Researcher: The target is a C40 family peptidase from Micromonosporaceae: MVSFALAQVGKRYVYATSGPNTYDCSGLVAAAYAKVGIKLPHQSEQIAAKGRRVPSGQWMPGDVIHTSGHVAIYIGGGKMVEAANPSSGVRVAPVRGGTAYRFL

The starting nanobody, numbered sequentially along its chain, is: QVQLVESGGGSVQPGESLRLSCQASGRGLEDYGFAWYRQAPGKQRELVARIFLVNYTIYGDSAWGRFTISRDNTRNTVYLQMTSLNVEDTAVYYCNGRNLMLRTLAELKDYWGRGTQVTVSS

Modeller: Every structure here, and every gain, loss or lack of change in binding, is computed rather than measured.

Researcher: What does R103P, in the binder's CDR3 loop, do?

Modeller: It greatly reduces predicted binding, so the starting design remains the reference, the best so far. Arg103 hydrogen-bonds through its backbone to the target's Ser88, and with proline the binder cannot be placed reliably. Proline has no amide hydrogen and restricts the backbone, which may be incompatible with this stretch of the loop.

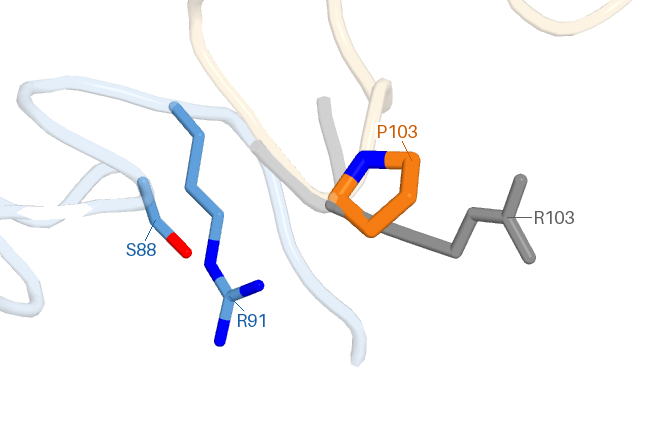
R103P beside target Ser88 and Arg91, with the old side chain gray, the new one orange and target residues blue. Only one of the repeated predictions is pictured each time, with dashes for its possible hydrogen bonds; some don't hold up in repeat predictions, and the text doesn't count them.

Researcher: And Y56R, in CDR2?

Modeller: Predicted binding is sharply reduced. Tyr56 rests against the target's Val2, Leu6 and Ile75 and hydrogen-bonds to the Ile75 backbone. The arginine design has no dependable pose, but a likely problem is that a charged, flexible chain is a poor substitute for a ring on this hydrophobic patch.

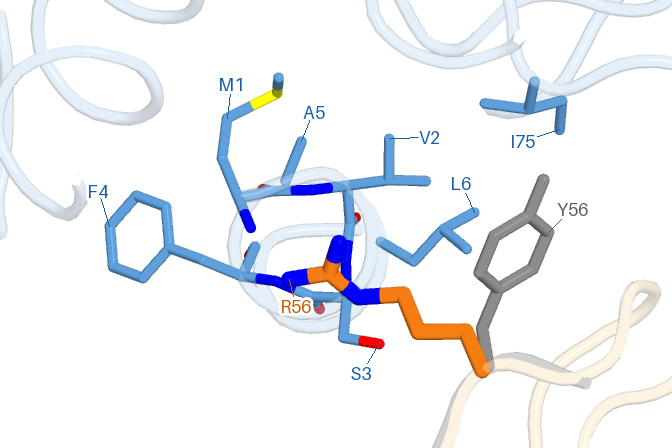
Y56R laid onto the earlier design's pose, with target residues including Val2, Leu6 and Ile75.

Researcher: How does L100F in CDR3 fare?

Modeller: Predicted binding is improved, and this design becomes the reference. Like leucine, Phe100 lies against the target's Val9 and Val92 and makes a backbone-to-backbone hydrogen bond with Val92. CDR2 contacts shift too: Phe52, Leu53 and Val54 gain packing on target Ser3, Val92 and Ile75, respectively. Meanwhile the binder's Tyr56 lets go of Ile75, and its Asp31 loses a salt bridge to target Lys79. The ring may fit the hydrophobic surface better, though the gain could also come from these shifts.

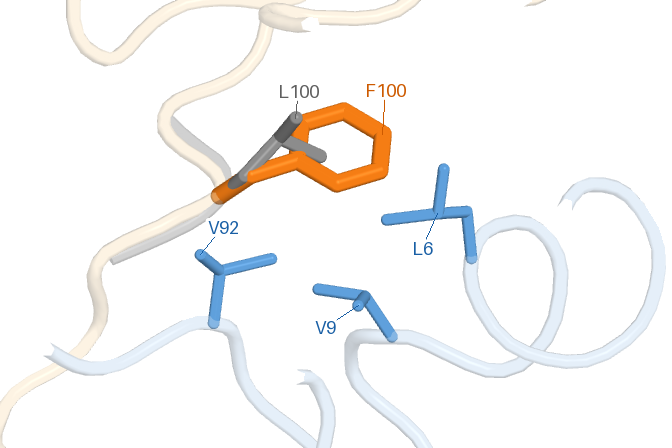
L100F with target Leu6, Val9 and Val92.

Researcher: Further along CDR3, what about L108R?

Modeller: It brings a large reduction in predicted binding. Leu108 sits against the target's Gly10, and arginine keeps that contact while adding a hydrogen bond to the Gly10 backbone. The contacts do not explain the loss.

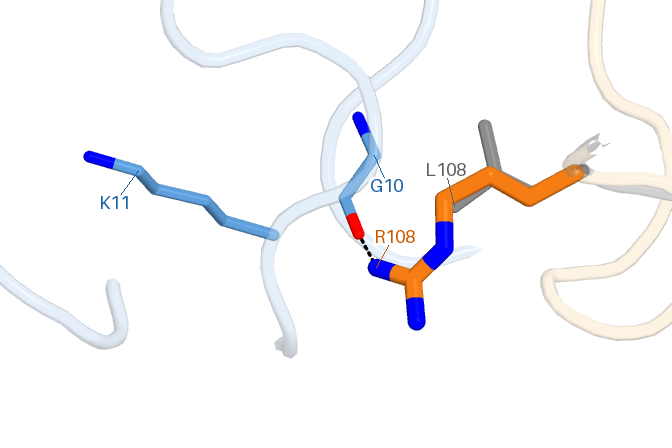
L108R with target Gly10 and Lys11.

Researcher: What happens with Y56F and I58F in CDR2, together with R103N in CDR3?

Modeller: Predicted binding is reduced. Phe56 lacks the tyrosine hydroxyl but adds target Pro61 and Ile75 to its contacts with Val2 and Leu6. Ile58 only grazes target Ser3, and Phe58 finds no steady partner. Asn103 keeps the backbone bond to target Ser88 and adds a hydrogen bond to Arg91. Among other shifts, the binder's Leu102 loses its bond to Arg91 and its Leu105 leaves target Gly89. No single replacement can be blamed.

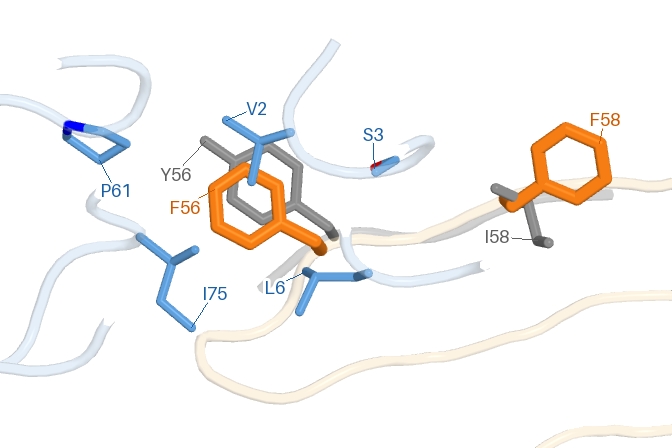
Y56F and I58F with target Val2, Ser3, Leu6, Pro61 and Ile75.

Researcher: What does V54L do in CDR2?

Modeller: It improves predicted binding and joins L100F in the reference. Valine touches the target's Ile75, while the longer leucine reaches both Ile75 and Gly76 on that strand. The binder's Tyr56 regains its packing and hydrogen bond with Ile75, and its Leu53 moves from target Val92 to Lys79. Better coverage of the strand plausibly outweighs the contacts lost at target Ser3 and Arg91.

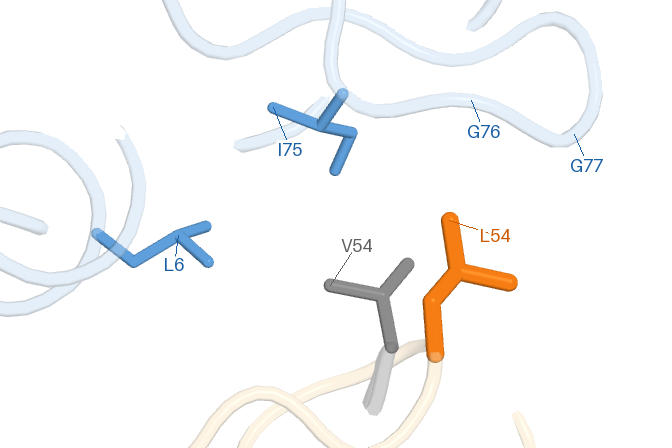
V54L with target Leu6, Ile75, Gly76 and Gly77.

Researcher: And M101F, in CDR3?

Modeller: Predicted binding is greatly reduced. Met101 lies across the target's Lys79, Val92, Ala93 and Pro94, and phenylalanine touches the same residues. However, the binder's Leu53 loses Lys79, and its Arg98 loses a hydrogen bond to the backbone of target Val9. Although a bond to target Arg91 returns, the rigid ring may displace neighbours that flexible methionine accommodates.

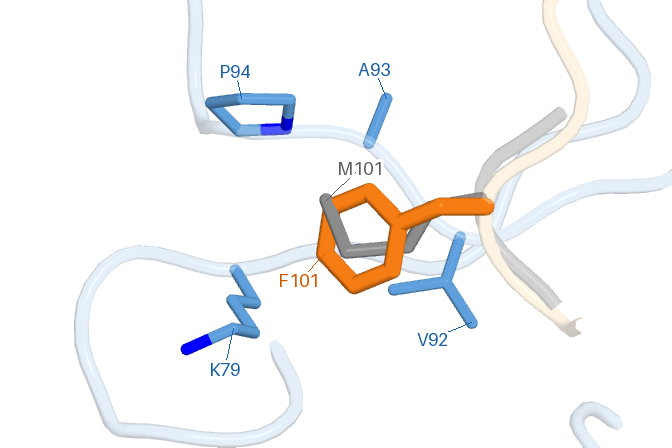
M101F with target Lys79, Val92, Ala93 and Pro94.

Researcher: What is the effect of T57K in CDR2?

Modeller: Predicted binding is essentially unchanged, and the reference keeps threonine. Both residues hydrogen-bond to the target's Ser3 through their backbone, which probably explains why the side chain matters little.

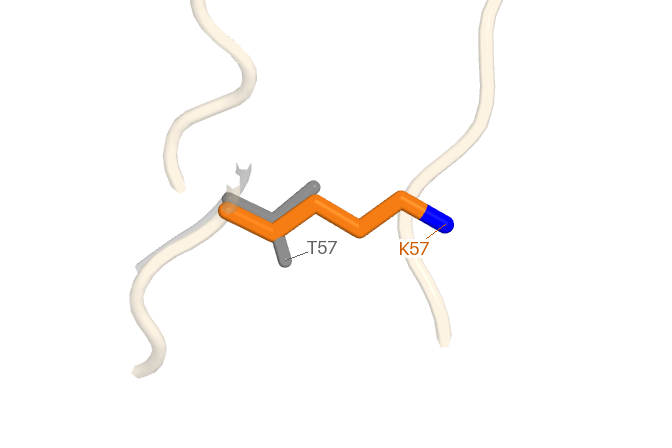
T57K, with no target residue close enough to be drawn.

Researcher: How about L102A in CDR3?

Modeller: That reduces predicted binding. Leucine and alanine both only brush the target's Arg91, so the effect may be indirect. The binder's Arg103 gains a backbone bond to Arg91, but its Leu53 and Phe100 lose packing on target Lys79 and Val92, and its Arg98 loses the bond to target Val9. Leucine may help hold the loop in shape.

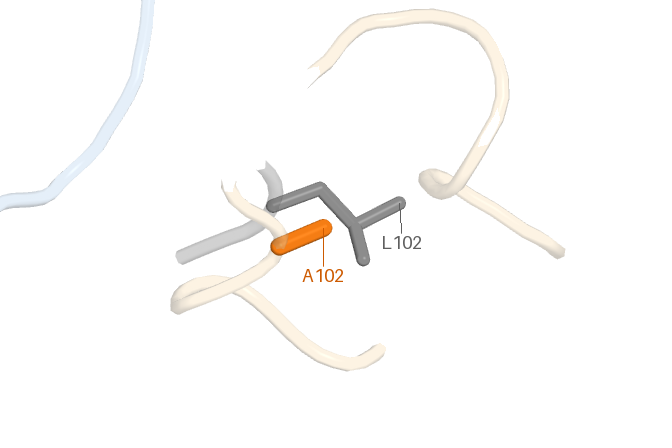
L102A, with no target residue near enough to be shown.

Researcher: What comes of F100W?

Modeller: Predicted binding is reduced by a wide margin. Phe100 combines packing on the target's Val9 and Val92 with backbone pairing to Val92, whereas the tryptophan design yields no trustworthy pose. The larger indole may not fit while the backbones stay paired.

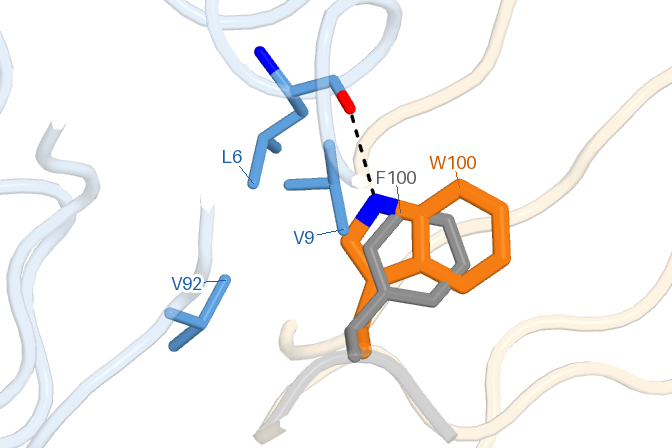
F100W with target Leu6, Val9 and Val92.

Researcher: What about T57K and I58D in CDR2, combined with R103L in CDR3?

Modeller: Together they improve predicted binding, and all three enter the reference. Lys57 and Leu103 preserve the backbone hydrogen bonds to target Ser3 and Ser88. Ile58 rests on Ser3, whereas Asp58 just skims target Ala7, and the binder's Phe100 now also reaches target Leu6. T57K alone is neutral, which hints at the other replacements or the combination, but the credit cannot be assigned.

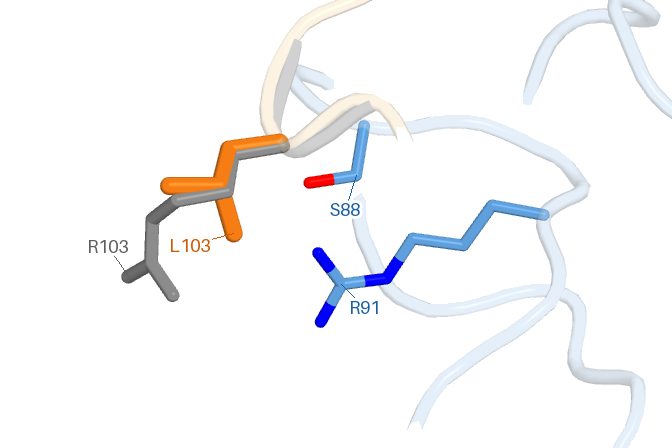
R103L with target Ser88 and Arg91.

Researcher: How does L108N compare?

Modeller: It leaves predicted binding about the same and is not kept. Leucine packs against the target's Gly10 and asparagine hardly reaches it, so that contact seems to contribute little.

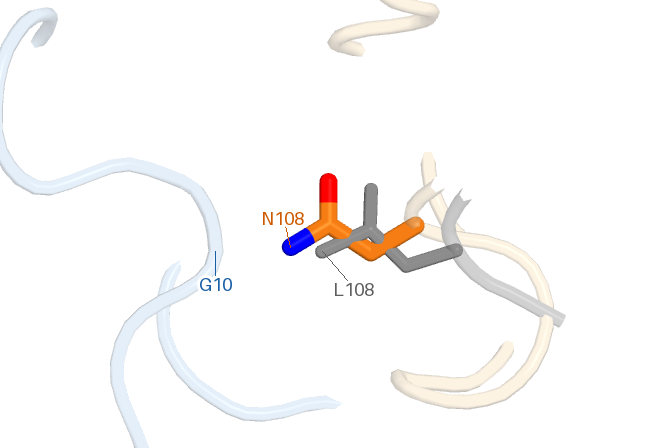
L108N with target Gly10.

Researcher: And M101A?

Modeller: Predicted binding is reduced. Alanine keeps none of methionine's steady contacts with target Lys79, Val92, Ala93 and Pro94. The neighbouring Phe100 also loses its backbone bond to Val92 and its contact with target Leu6. At Lys79, the binder's Asp31 regains its salt bridge while Leu53 loses its packing. Methionine's length appears both to cover this patch and to steady the loop.

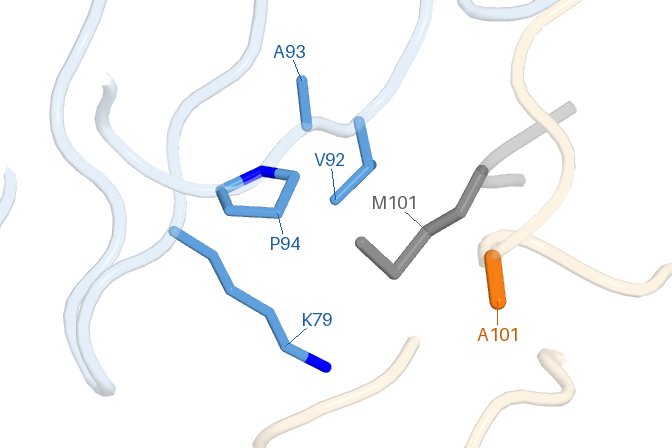
M101A with target Lys79, Val92, Ala93 and Pro94.

Researcher: What does F100L, a return to the starting residue, do?

Modeller: Predicted binding is about unchanged, so Phe100 stays. Leucine retains the packing on target Val9 and Val92 and the backbone bond, but misses Leu6, and the binder's Leu53 loses target Lys79. Phenylalanine's earlier advantage therefore seems to depend on the surrounding sequence, which now differs in both CDR2 and CDR3.

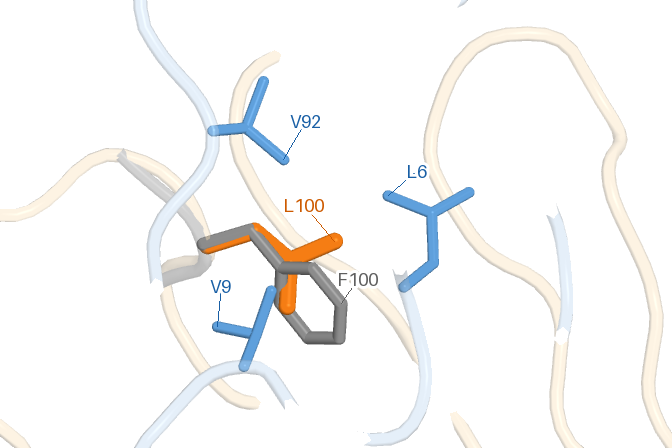
F100L with target Leu6, Val9 and Val92.

Researcher: What happens with M101I?

Modeller: This replacement reduces predicted binding. Isoleucine keeps the target's Val92 but gives up Lys79, Ala93 and Pro94. It is hydrophobic too, but shorter and branched near the backbone, so it probably lacks methionine's reach.

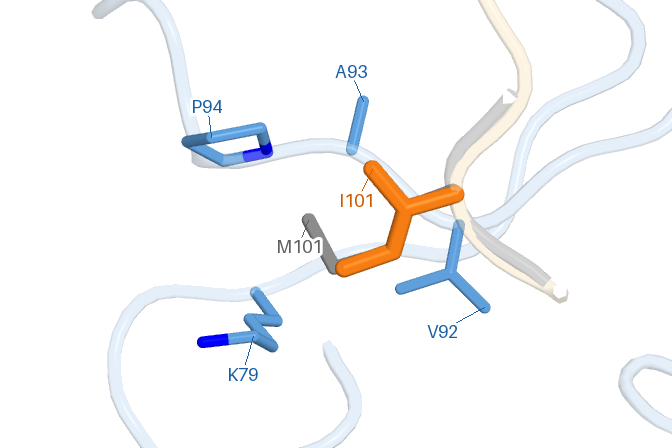
M101I with target Lys79, Val92, Ala93 and Pro94.

Researcher: Back in CDR2, how does L54D fare?

Modeller: Predicted binding is strongly reduced. Leu54 covers the target's Ile75 and Gly76, and with aspartate no reliable complex emerges. Burying a carboxylate against a nonpolar surface would strip away its water with little in return, a likely reason for the loss.

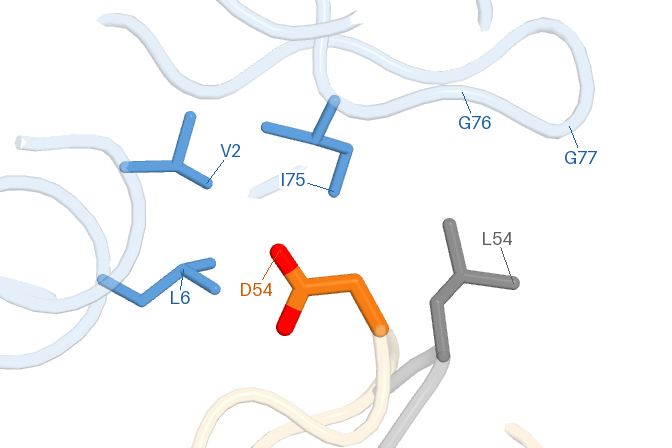
L54D laid onto the earlier design's pose, with target residues including Leu6, Ile75 and Gly76.

Researcher: And R50I, also in CDR2?

Modeller: There is no appreciable change in predicted binding, and the reference stands. Arg50 has only a glancing contact with the target's Ala7, and isoleucine has no lasting one, consistent with a position at the edge of the interface.

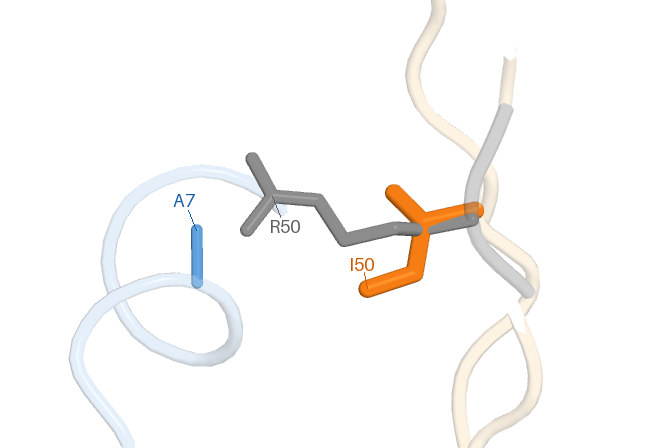
R50I with target Ala7.

Researcher: What about L108K?

Modeller: Predicted binding stays level, so leucine remains. Lysine trades packing on the target's Gly10 for a hydrogen bond to its backbone. Since lysine is tolerated, positive charge alone is unlikely to explain the arginine result, although that comes from an earlier reference.

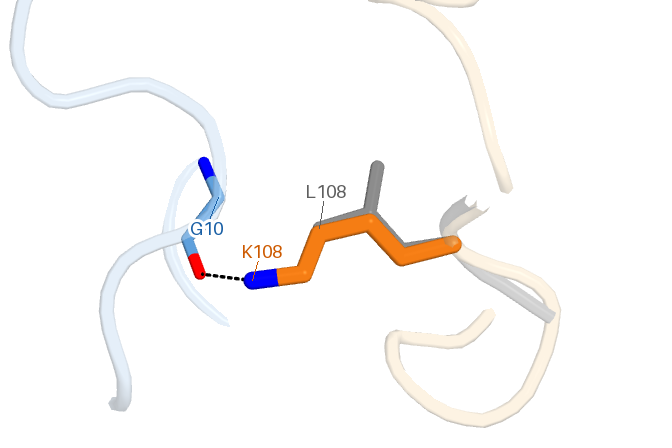
L108K with target Gly10.

Researcher: Which design is best overall?

Modeller: The one carrying V54L, T57K, I58D, L100F and R103L. Its predicted binding is greatly improved over the start, and its interface is modelled with confidence. Its sequence is: QVQLVESGGGSVQPGESLRLSCQASGRGLEDYGFAWYRQAPGKQRELVARIFLLNYKDYGDSAWGRFTISRDNTRNTVYLQMTSLNVEDTAVYYCNGRNFMLLTLAELKDYWGRGTQVTVSS

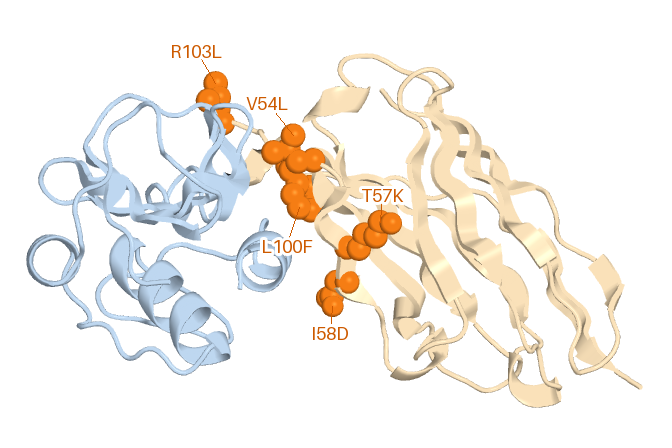
The whole final complex, with the target pale blue, the binder pale orange and side chains that differ from the start as orange spheres.

Researcher: What does this target want from a binder?

Modeller: The predictions favor well-fitted hydrophobic side chains supported by backbone hydrogen bonds. In CDR2, Phe52 and Tyr56 cover the target helix around Leu6, while Leu54 and Tyr56 meet the strand at Ile75. Leucine is preferred to valine at binder position 54, and tyrosine is worth keeping at 56.

In CDR3, position 100 suits phenylalanine or, in the later design, leucine, with its backbone paired to target Val92. Position 101 favors long, flexible methionine over alanine, isoleucine or phenylalanine, and Leu102 is preferred to alanine despite little direct contact. Position 103 bonds to target Ser88 through its backbone with either arginine or leucine. The binder's Leu105 contacts the target loops around Gly10 and Ser88, though no replacement tests it.

Binder positions 50, 57 and 108 each tolerate some change. The predictions argue against aspartate at 54 or arginine at 56 on the hydrophobic patch, tryptophan at 100, proline at 103 and arginine at 108.